Student: The target is a phospholipase/carboxylesterase from Alteromonadales: MSDNEYNLIAYHRSKGTDPFKHAELLANNVRELIKSGVDANHITIIGFSRGAFITSLTSHYLEETPVNTVLLAGCGRIVSKKYFDIKMNGDFLSVYETTDGASTCKKLQARSINLKSFEEISISTGKEHGAFYRPIPEWVIPVKDWIKGKSS

The starting design is a 64-residue minibinder: MSRLKRASELAFVSPDGRYVDVISSGSDGQEPDARIRIPEDADGEDVVIILLRLTAAQAERLRS

Here is the predicted structure of the unmutated complex.
Amino acid sequence: MSDNEYNLIAYHRSKGTDPFKHAELLANNVRELIKSGVDANHITIIGFSRGAFITSLTSHYLEETPVNTVLLAGCGRIVSKKYFDIKMNGDFLSVYETTDGASTCKKLQARSINLKSFEEISISTGKEHGAFYRPIPEWVIPVKDWIKGKSS
Amino acid sequence: MSRLKRASELAFVSPDGRYVDVISSGSDGQEPDARIRIPEDADGEDVVIILLRLTAAQAERLRS
């Protein structure tokens, strides 16, 4: 079907921009897409490291209109309650590298009472945080398959 | 939304933190279809990707 075209938008923030305000902006942009006719399950928010923190905040702000979220190396101590008691919504995929400082998102999952699903994949490459700087099959293939499944 | 980029599946932040590389084939080691320059006043690890499955009509409208 010609309707199965994928597109993306990359959101950047200037240094010093409040990450909470940035995540609220992203959530509002997602609401605008849904209002314009894009199905919520055709929207996936993906973040790596600090981008995963912003992604988790964005999911938190979308409680009433959840979309799919993927966190890559997203659950280190920074995602703890240090900044905000983040709760994820909707369908949630976590991927981490076994030698990285960031690890499982099970604590985030456990406090997230409005999840439709949770799946987690660990990959063992020895590359720590750097596993996600290149499109290696260990994370790319399962992430693509998960997104395709949730967007069908 | 004027920054919508066609993608086969994914994008990733380059190792130097200066680009978002758009992947058309999804294979490692391939040249990206496009590079989105991360502005000097932005942090590459703060990038968030919104991946959209769109109809052709939706994609065209959002590109404008």

How does it sit?

Tutor: All structures and binding changes here are computed predictions, not measurements. The binder's strand from Val48 to Leu54 lies between two target strands, making backbone hydrogen bonds to both. Binder Leu10 and Phe12 cover a patch around target Trp139 and Val140, while binder Asp43, Glu45 and Asp46 form salt bridges with target Arg50.

Student: Give a verdict on the binder substitution p.Gln30Val: tighter, looser or the same predicted binding?

Tutor: About the same, so the starting design remains the running best. In this loop, neither glutamine nor valine makes lasting contact with the target.

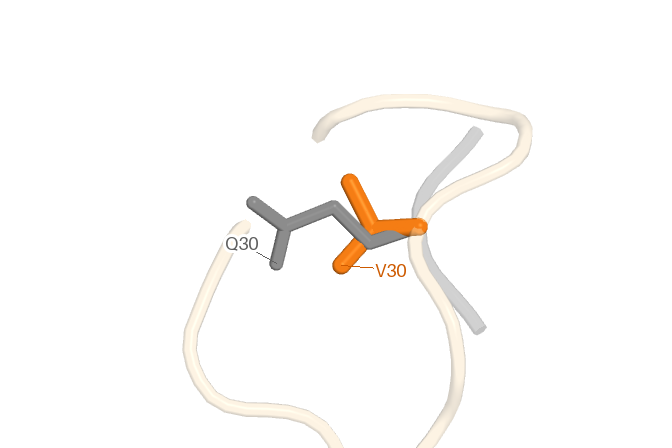
The p.Gln30Val site, with no target residue near enough to draw; close-ups show old side chains gray, new ones orange and target residues blue. These views use one predicted model apiece and draw its polar contacts as dashes; the text follows the consensus of the predictions, so the two can differ.

Student: Does p.Leu52Phe reduce the predicted hold on the target?

Tutor: Yes, so it is dropped. Leucine rests against target Leu33 and Ile43, and phenylalanine also reaches target Asn7, Ile9 and Val38. However, binder Arg53 and Leu54 lose backbone hydrogen bonding, suggesting that the bulky ring disturbs the strand pairing.

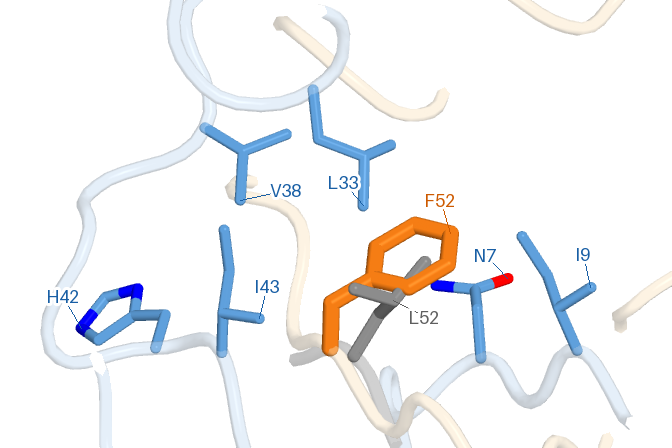
The p.Leu52Phe site with target Asn7, Ile9, Leu33, Val38 and Ile43.

Student: Is p.Lys5Ser with p.Leu51Val predicted to improve on the running best?

Tutor: No, it is roughly equal, and neither is kept. Binder Ser5 lacks lysine's backbone hydrogen bond to target Leu8. The shorter Val51 loses target Tyr6 but retains target Leu8 and Ile147. New contacts elsewhere may offset the losses.

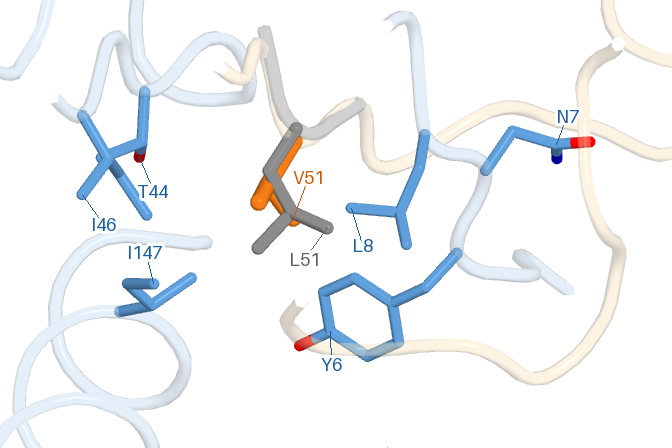
The p.Leu51Val site with target Tyr6, Leu8, Thr44 and Ile147.

Student: Compare p.Ser25Ala with the running best: which is modelled to bind more tightly?

Tutor: Neither; they look equivalent, and serine stays. Both residues only graze target Lys144, so the hydroxyl appears to contribute little here.

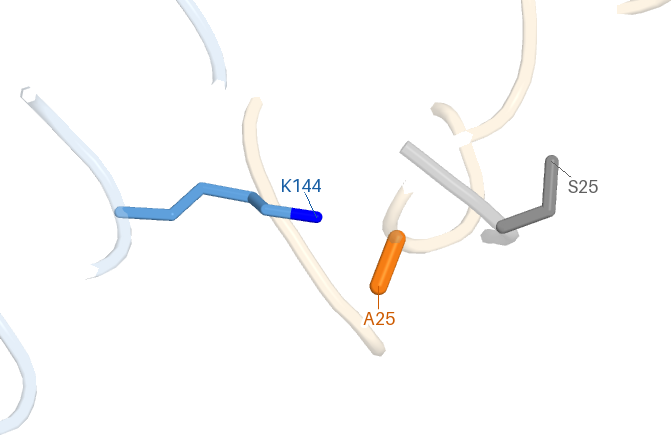
The p.Ser25Ala site beside target Lys144.

Student: Does p.Ala7Gly with p.Pro15Glu enhance predicted affinity?

Tutor: Yes, and this variant becomes the running best. Binder Gly7 gives up alanine's contact with target Leu8 but keeps the backbone hydrogen bond to target Tyr6. Binder Glu15 settles against target Tyr133, which proline only brushes, and binder Ser2 gains a backbone hydrogen bond to target Ala10. Both substitutions allow more backbone freedom, which may help the loops fit, but neither can be credited alone.

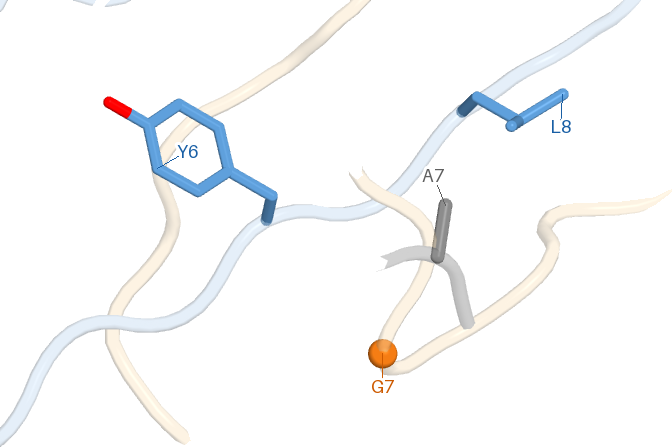
The p.Ala7Gly site with target Tyr6 and Leu8.

Student: What is the verdict on p.Leu10Thr with p.Leu52Asn: tighter, looser or the same?

Tutor: Far looser in the prediction, so both leucines stay. Binder Leu10 normally meets target Trp139, Val140, Val143 and Lys144, and Leu52 meets target Ile9, Leu33 and Ile43. The variant cannot be placed reliably. Polar side chains probably suit these largely nonpolar surfaces poorly, though the two effects cannot be separated.

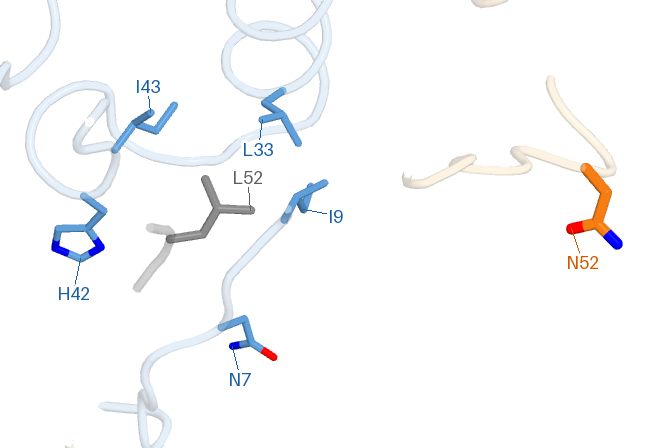
The p.Leu52Asn site, overlaid on the earlier design's pose, with target Ile9, Leu33 and Ile43.

Student: Does p.Lys5Ser with p.Ser27Asp weaken the hold?

Tutor: No, the computed hold is essentially unaffected, and neither is adopted. Binder Ser5 again loses the backbone hydrogen bond to target Leu8, which therefore seems dispensable. Position 27 has no stable target partner as serine or aspartate.

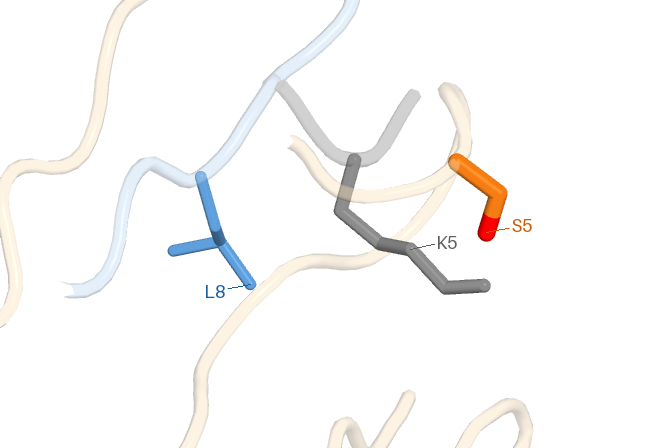
The p.Lys5Ser site beside target Leu8.

Student: Is p.Glu15Val with p.Ile38Val expected to be an improvement?

Tutor: No, a large step backward, and both are discarded. Binder position 15 trades target Tyr133 for target Phe48, while the shortened Val38 loses target His12. The binder's N-terminus also loses contacts with target Ile9, Ala10 and Tyr11. That suggests a wider shift, which either substitution could cause.

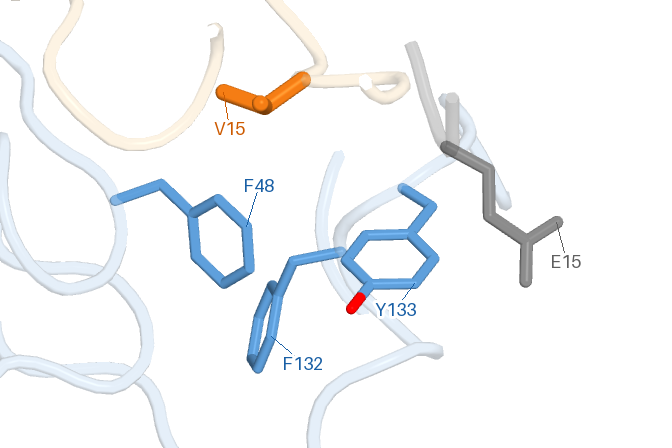
The p.Glu15Val site, with the old binder overlaid on the new pose, near target Phe48, Phe132 and Tyr133.

Student: Which is predicted to bind more tightly, p.Glu9Leu or the running best?

Tutor: Neither, so the running best stands. Leucine gives up the salt bridge to target Lys144 but still lies against that residue and adds target Tyr6. Nonpolar contact plausibly balances the lost charge pairing.

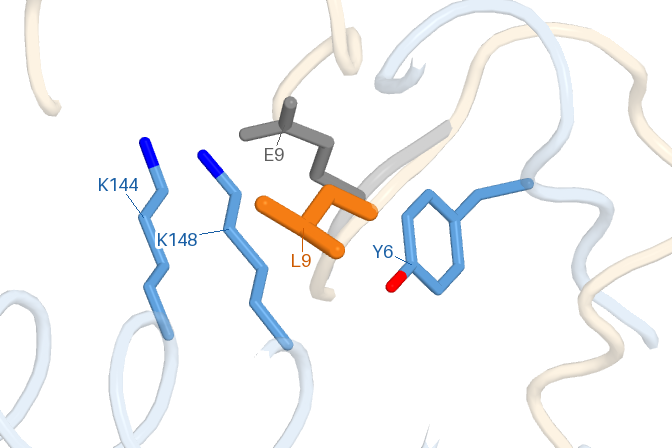
The p.Glu9Leu site with target Tyr6, Lys144 and Lys148.

Student: Does p.Gln30Val, made on the current running best, enhance affinity?

Tutor: Yes, predicted affinity is enhanced, and it is carried forward. In this background, binder Gln30 skims target Pro135, Pro137 and Ile141. Valine nestles against these and target Val140, a nonpolar patch suited to its branched hydrocarbon. In the starting design neither residue engages the target, so the benefit apparently depends on where the loop sits.

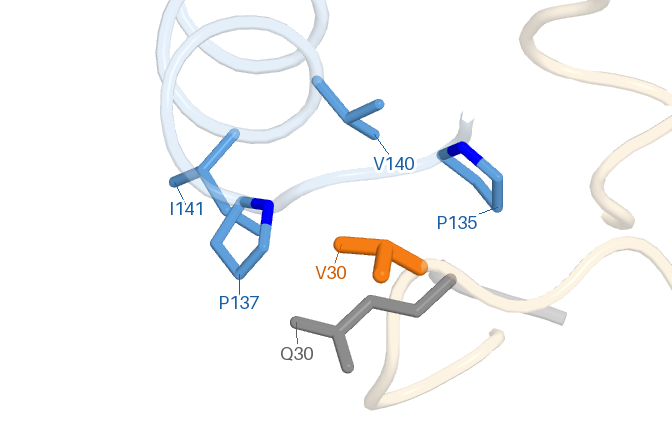
The p.Gln30Val site with target Pro135, Pro137, Val140 and Ile141.

Student: Give a verdict on p.Leu10Phe: tighter, looser or the same?

Tutor: About the same, as modelled, so leucine stays. The ring retains target Val140, Val143 and Lys144 and adds target Ile46, Trp139 and Ile147. Meanwhile, binder Phe12 loses target Tyr133 and binder Pro32 loses target Pro135. The site seems to accept extra bulk at some cost nearby.

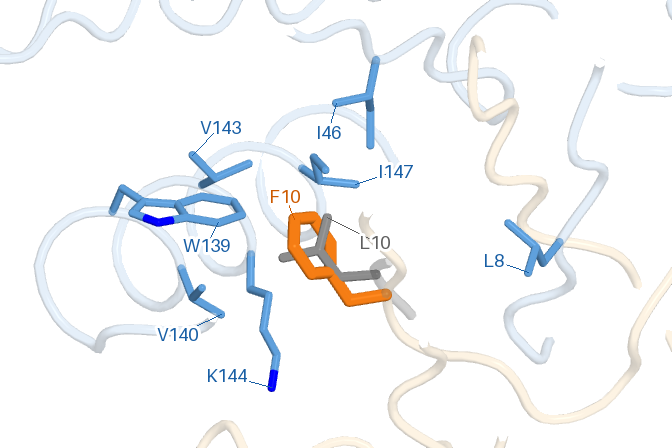
The p.Leu10Phe site with target Ile46, Trp139, Val140, Val143, Lys144 and Ile147.

Student: Does p.Ile49Thr with p.Leu52Asp reduce the hold?

Tutor: Yes, the predicted hold falls sharply, and both are rejected. Binder Ile49 normally touches target Leu8, Ala10 and Ile46, while Leu52 touches target Ile9, Leu33 and Ile43. No trustworthy arrangement emerges for the variant. Burying a hydroxyl and a charge among these nonpolar groups would probably be costly, but their shares are unknown.

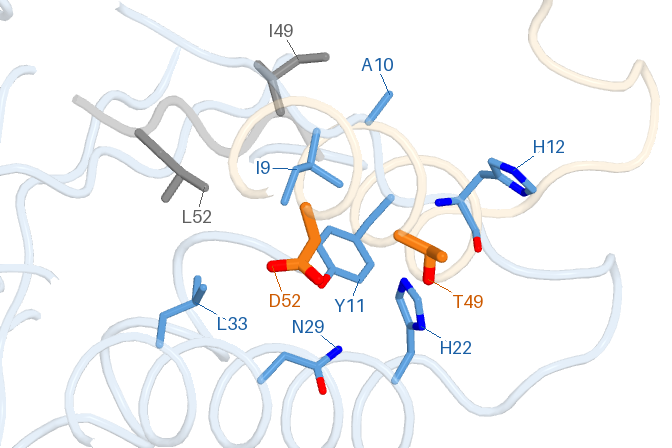
The p.Leu52Asp and p.Ile49Thr sites, overlaid on the earlier design's pose, with target Ile9, Ala10, Tyr11 and Leu33.

Student: Is p.Arg53Pro predicted to improve on the running best?

Tutor: No, it is a major step backward and is dropped. Arginine lies along target Asn4, Tyr6 and His42, with hydrogen bonds to target His42 and Ser151. Proline loses those bonds and makes only glancing contacts. It lacks a backbone NH and restricts the chain's shape, so it probably breaks the strand pairing.

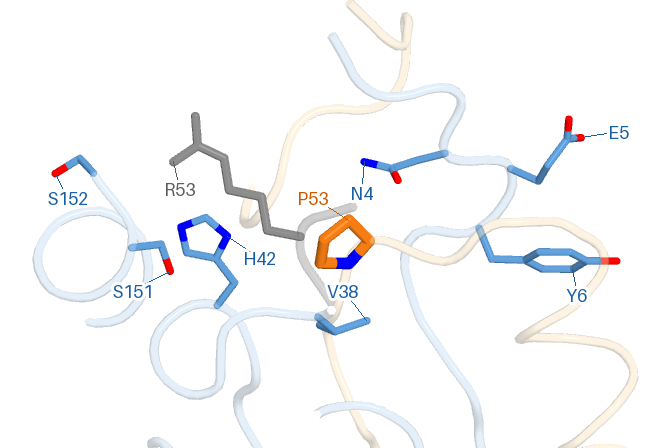
The p.Arg53Pro site with target Asn4, Tyr6, His42 and Ser151.

Student: Compare p.Leu10Phe plus p.Arg53Ser with the running best: which binds more tightly?

Tutor: The running best is predicted to, and it stays. Binder Phe10 makes the same contacts as when introduced alone. Binder Ser53 preserves backbone bonding to target His42 but loses target Asn4 and Ser151. Since p.Leu10Phe alone is neutral, losing arginine's reach is the likelier cause.

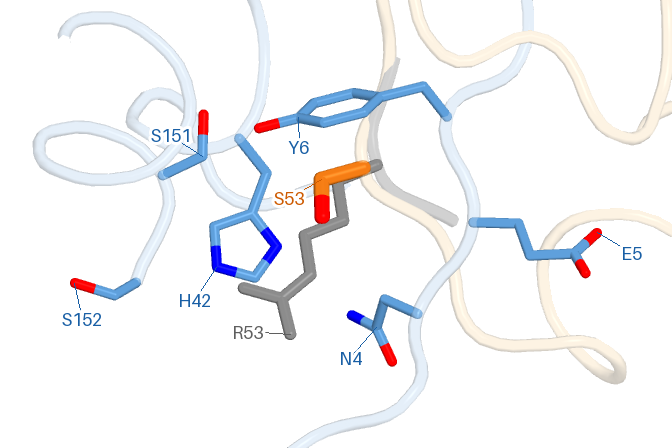
The p.Arg53Ser site with target Asn4, Tyr6, His42 and Ser151.

Student: Does p.Ser8Asp with p.Ile50Val show enhanced affinity?

Tutor: No, computed affinity is diminished, and neither is kept. Binder Asp8 loses serine's backbone hydrogen bond to target Tyr6 and its contact with target Leu8. Binder Val50 stays paired with target Ile9 but touches target Ile45 instead of Tyr11. Either change could account for the decline.

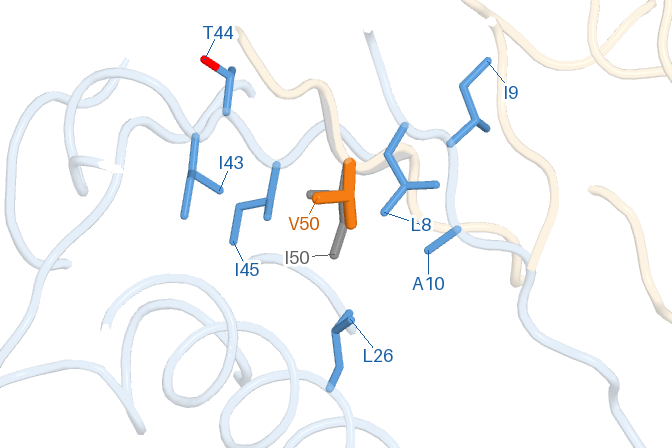
The p.Ile50Val site with target Ile9, Leu26 and Ile45.

Student: And p.Glu9Leu, now that binder Val30 is present: tighter, looser or the same?

Tutor: Tighter by prediction, making it the running best. Leucine forfeits salt bridges to target Lys144 and Lys148 but lies against both lysines and target Tyr6. An aromatic ring and lysine's hydrocarbon stem can both suit leucine. Binder Leu10 also regains target Trp139, and binder Ser25 reaches target Tyr6. The contacts do not fully explain why the substitution helps only in this background.

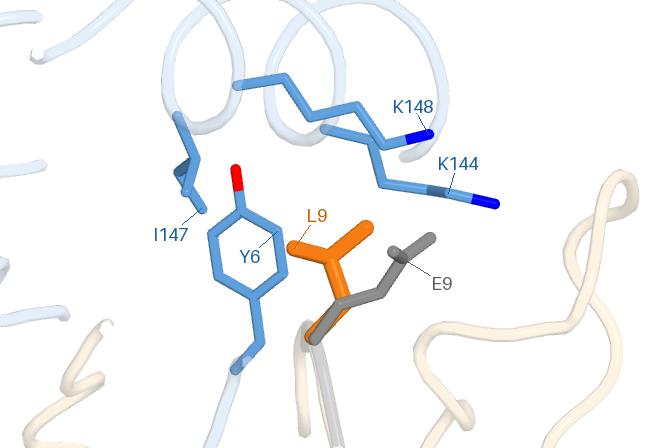
The p.Glu9Leu site with target Tyr6, Lys144, Ile147 and Lys148.

Student: Does p.Gly29Ser lessen the modelled hold?

Tutor: Yes, greatly, so glycine stays. Its backbone hydrogen bond to target Lys144 disappears, and serine scarcely reaches that residue. Farther away, binder Asp43 loses its bonds to target Arg13. The loop may need a backbone shape that glycine adopts more easily.

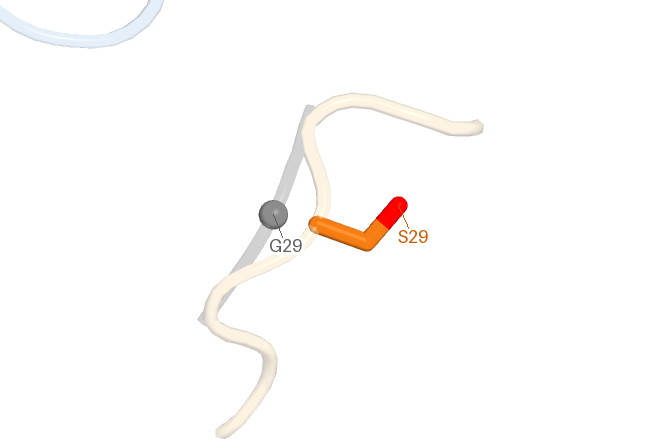
The p.Gly29Ser site, with no target residue close enough to draw.

Student: Is p.Glu40Asp a predicted improvement?

Tutor: No, roughly equal, and it is not kept. The shorter acid loses a backbone hydrogen bond to target Lys15, and binder Asp43 loses its salt bridge to target Arg13. Those interactions apparently matter little here.

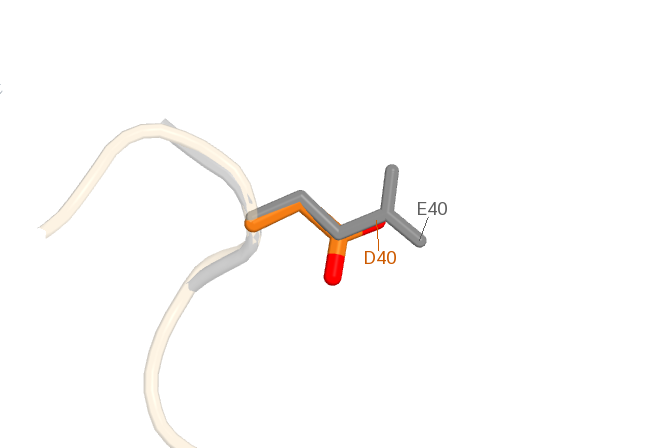
The p.Glu40Asp site, with no target residue within drawing range.

Student: Which is expected to bind more tightly, p.Ala42Trp or the running best?

Tutor: The running best, by a wide margin, so alanine stays. It sits lightly beside target His12 through Lys15, whereas tryptophan presses against target His12, Arg13 and Ser14. Binder Asp43 loses its salt bridge to target Arg13, and binder Met1 loses target Ile9 and Leu33. That bridge also disappears harmlessly with p.Glu40Asp, so crowding by the large ring is a more plausible explanation.

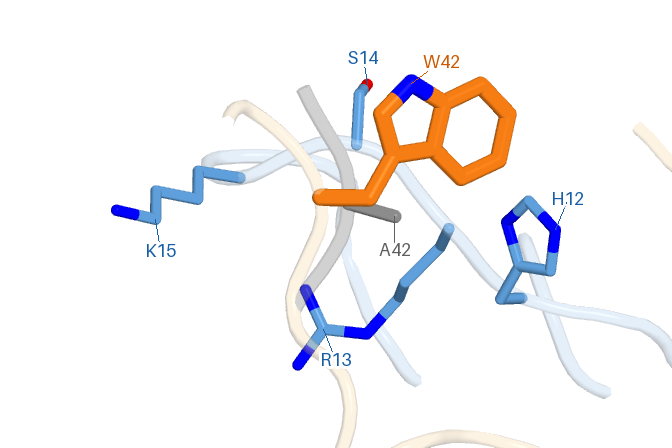
The p.Ala42Trp site with target His12, Arg13, Ser14 and Lys15.

Student: Which design is best overall?

Tutor: The one carrying p.Ala7Gly, p.Glu9Leu, p.Pro15Glu and p.Gln30Val. It is predicted to bind far better than the starting design, with a confidently modelled interface.

Its sequence is: MSRLKRGSLLAFVSEDGRYVDVISSGSDGVEPDARIRIPEDADGEDVVIILLRLTAAQAERLRS

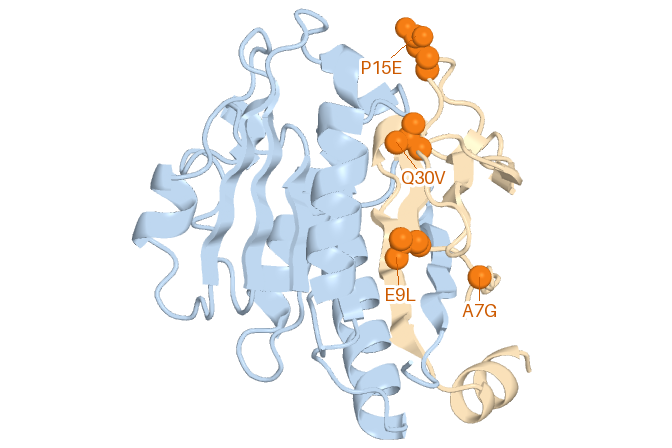
The whole final complex, with the target pale blue, the binder pale orange and side chains that differ from the start as orange spheres.

Student: What does this target want from a binder?

Tutor: The predictions favor an unbroken strand at binder positions 48 to 54, paired with target strands on both sides. They favor nonpolar side chains there, including Ile49 and Leu52, with leucine preferred over phenylalanine against target Leu33 and Ile43. At binder position 53, they favor arginine, which offers both a backbone NH and a long reach.

Around the target's C-terminal helix, they favor nonpolar contact: binder Leu9 against target Tyr6, Lys144 and Lys148, leucine or phenylalanine at binder position 10, and binder Val30 against target Pro135, Pro137, Val140 and Ile141. Binder Gly7 and Glu15 are favored as a pair, and Leu9 and Val30 help only after other substitutions, so a neutral change can merit another try. Binder Asp43, Glu45 and Asp46 still pair with target Arg50 in the final design, though no variant tests them.

The predictions argue against proline at binder position 53, serine in place of Gly29, a bulky ring at 42, and combinations that put polar residues at 52 and at 10 or 49. They favor side chains that fit while preserving backbone pairing over those that simply touch more of the target.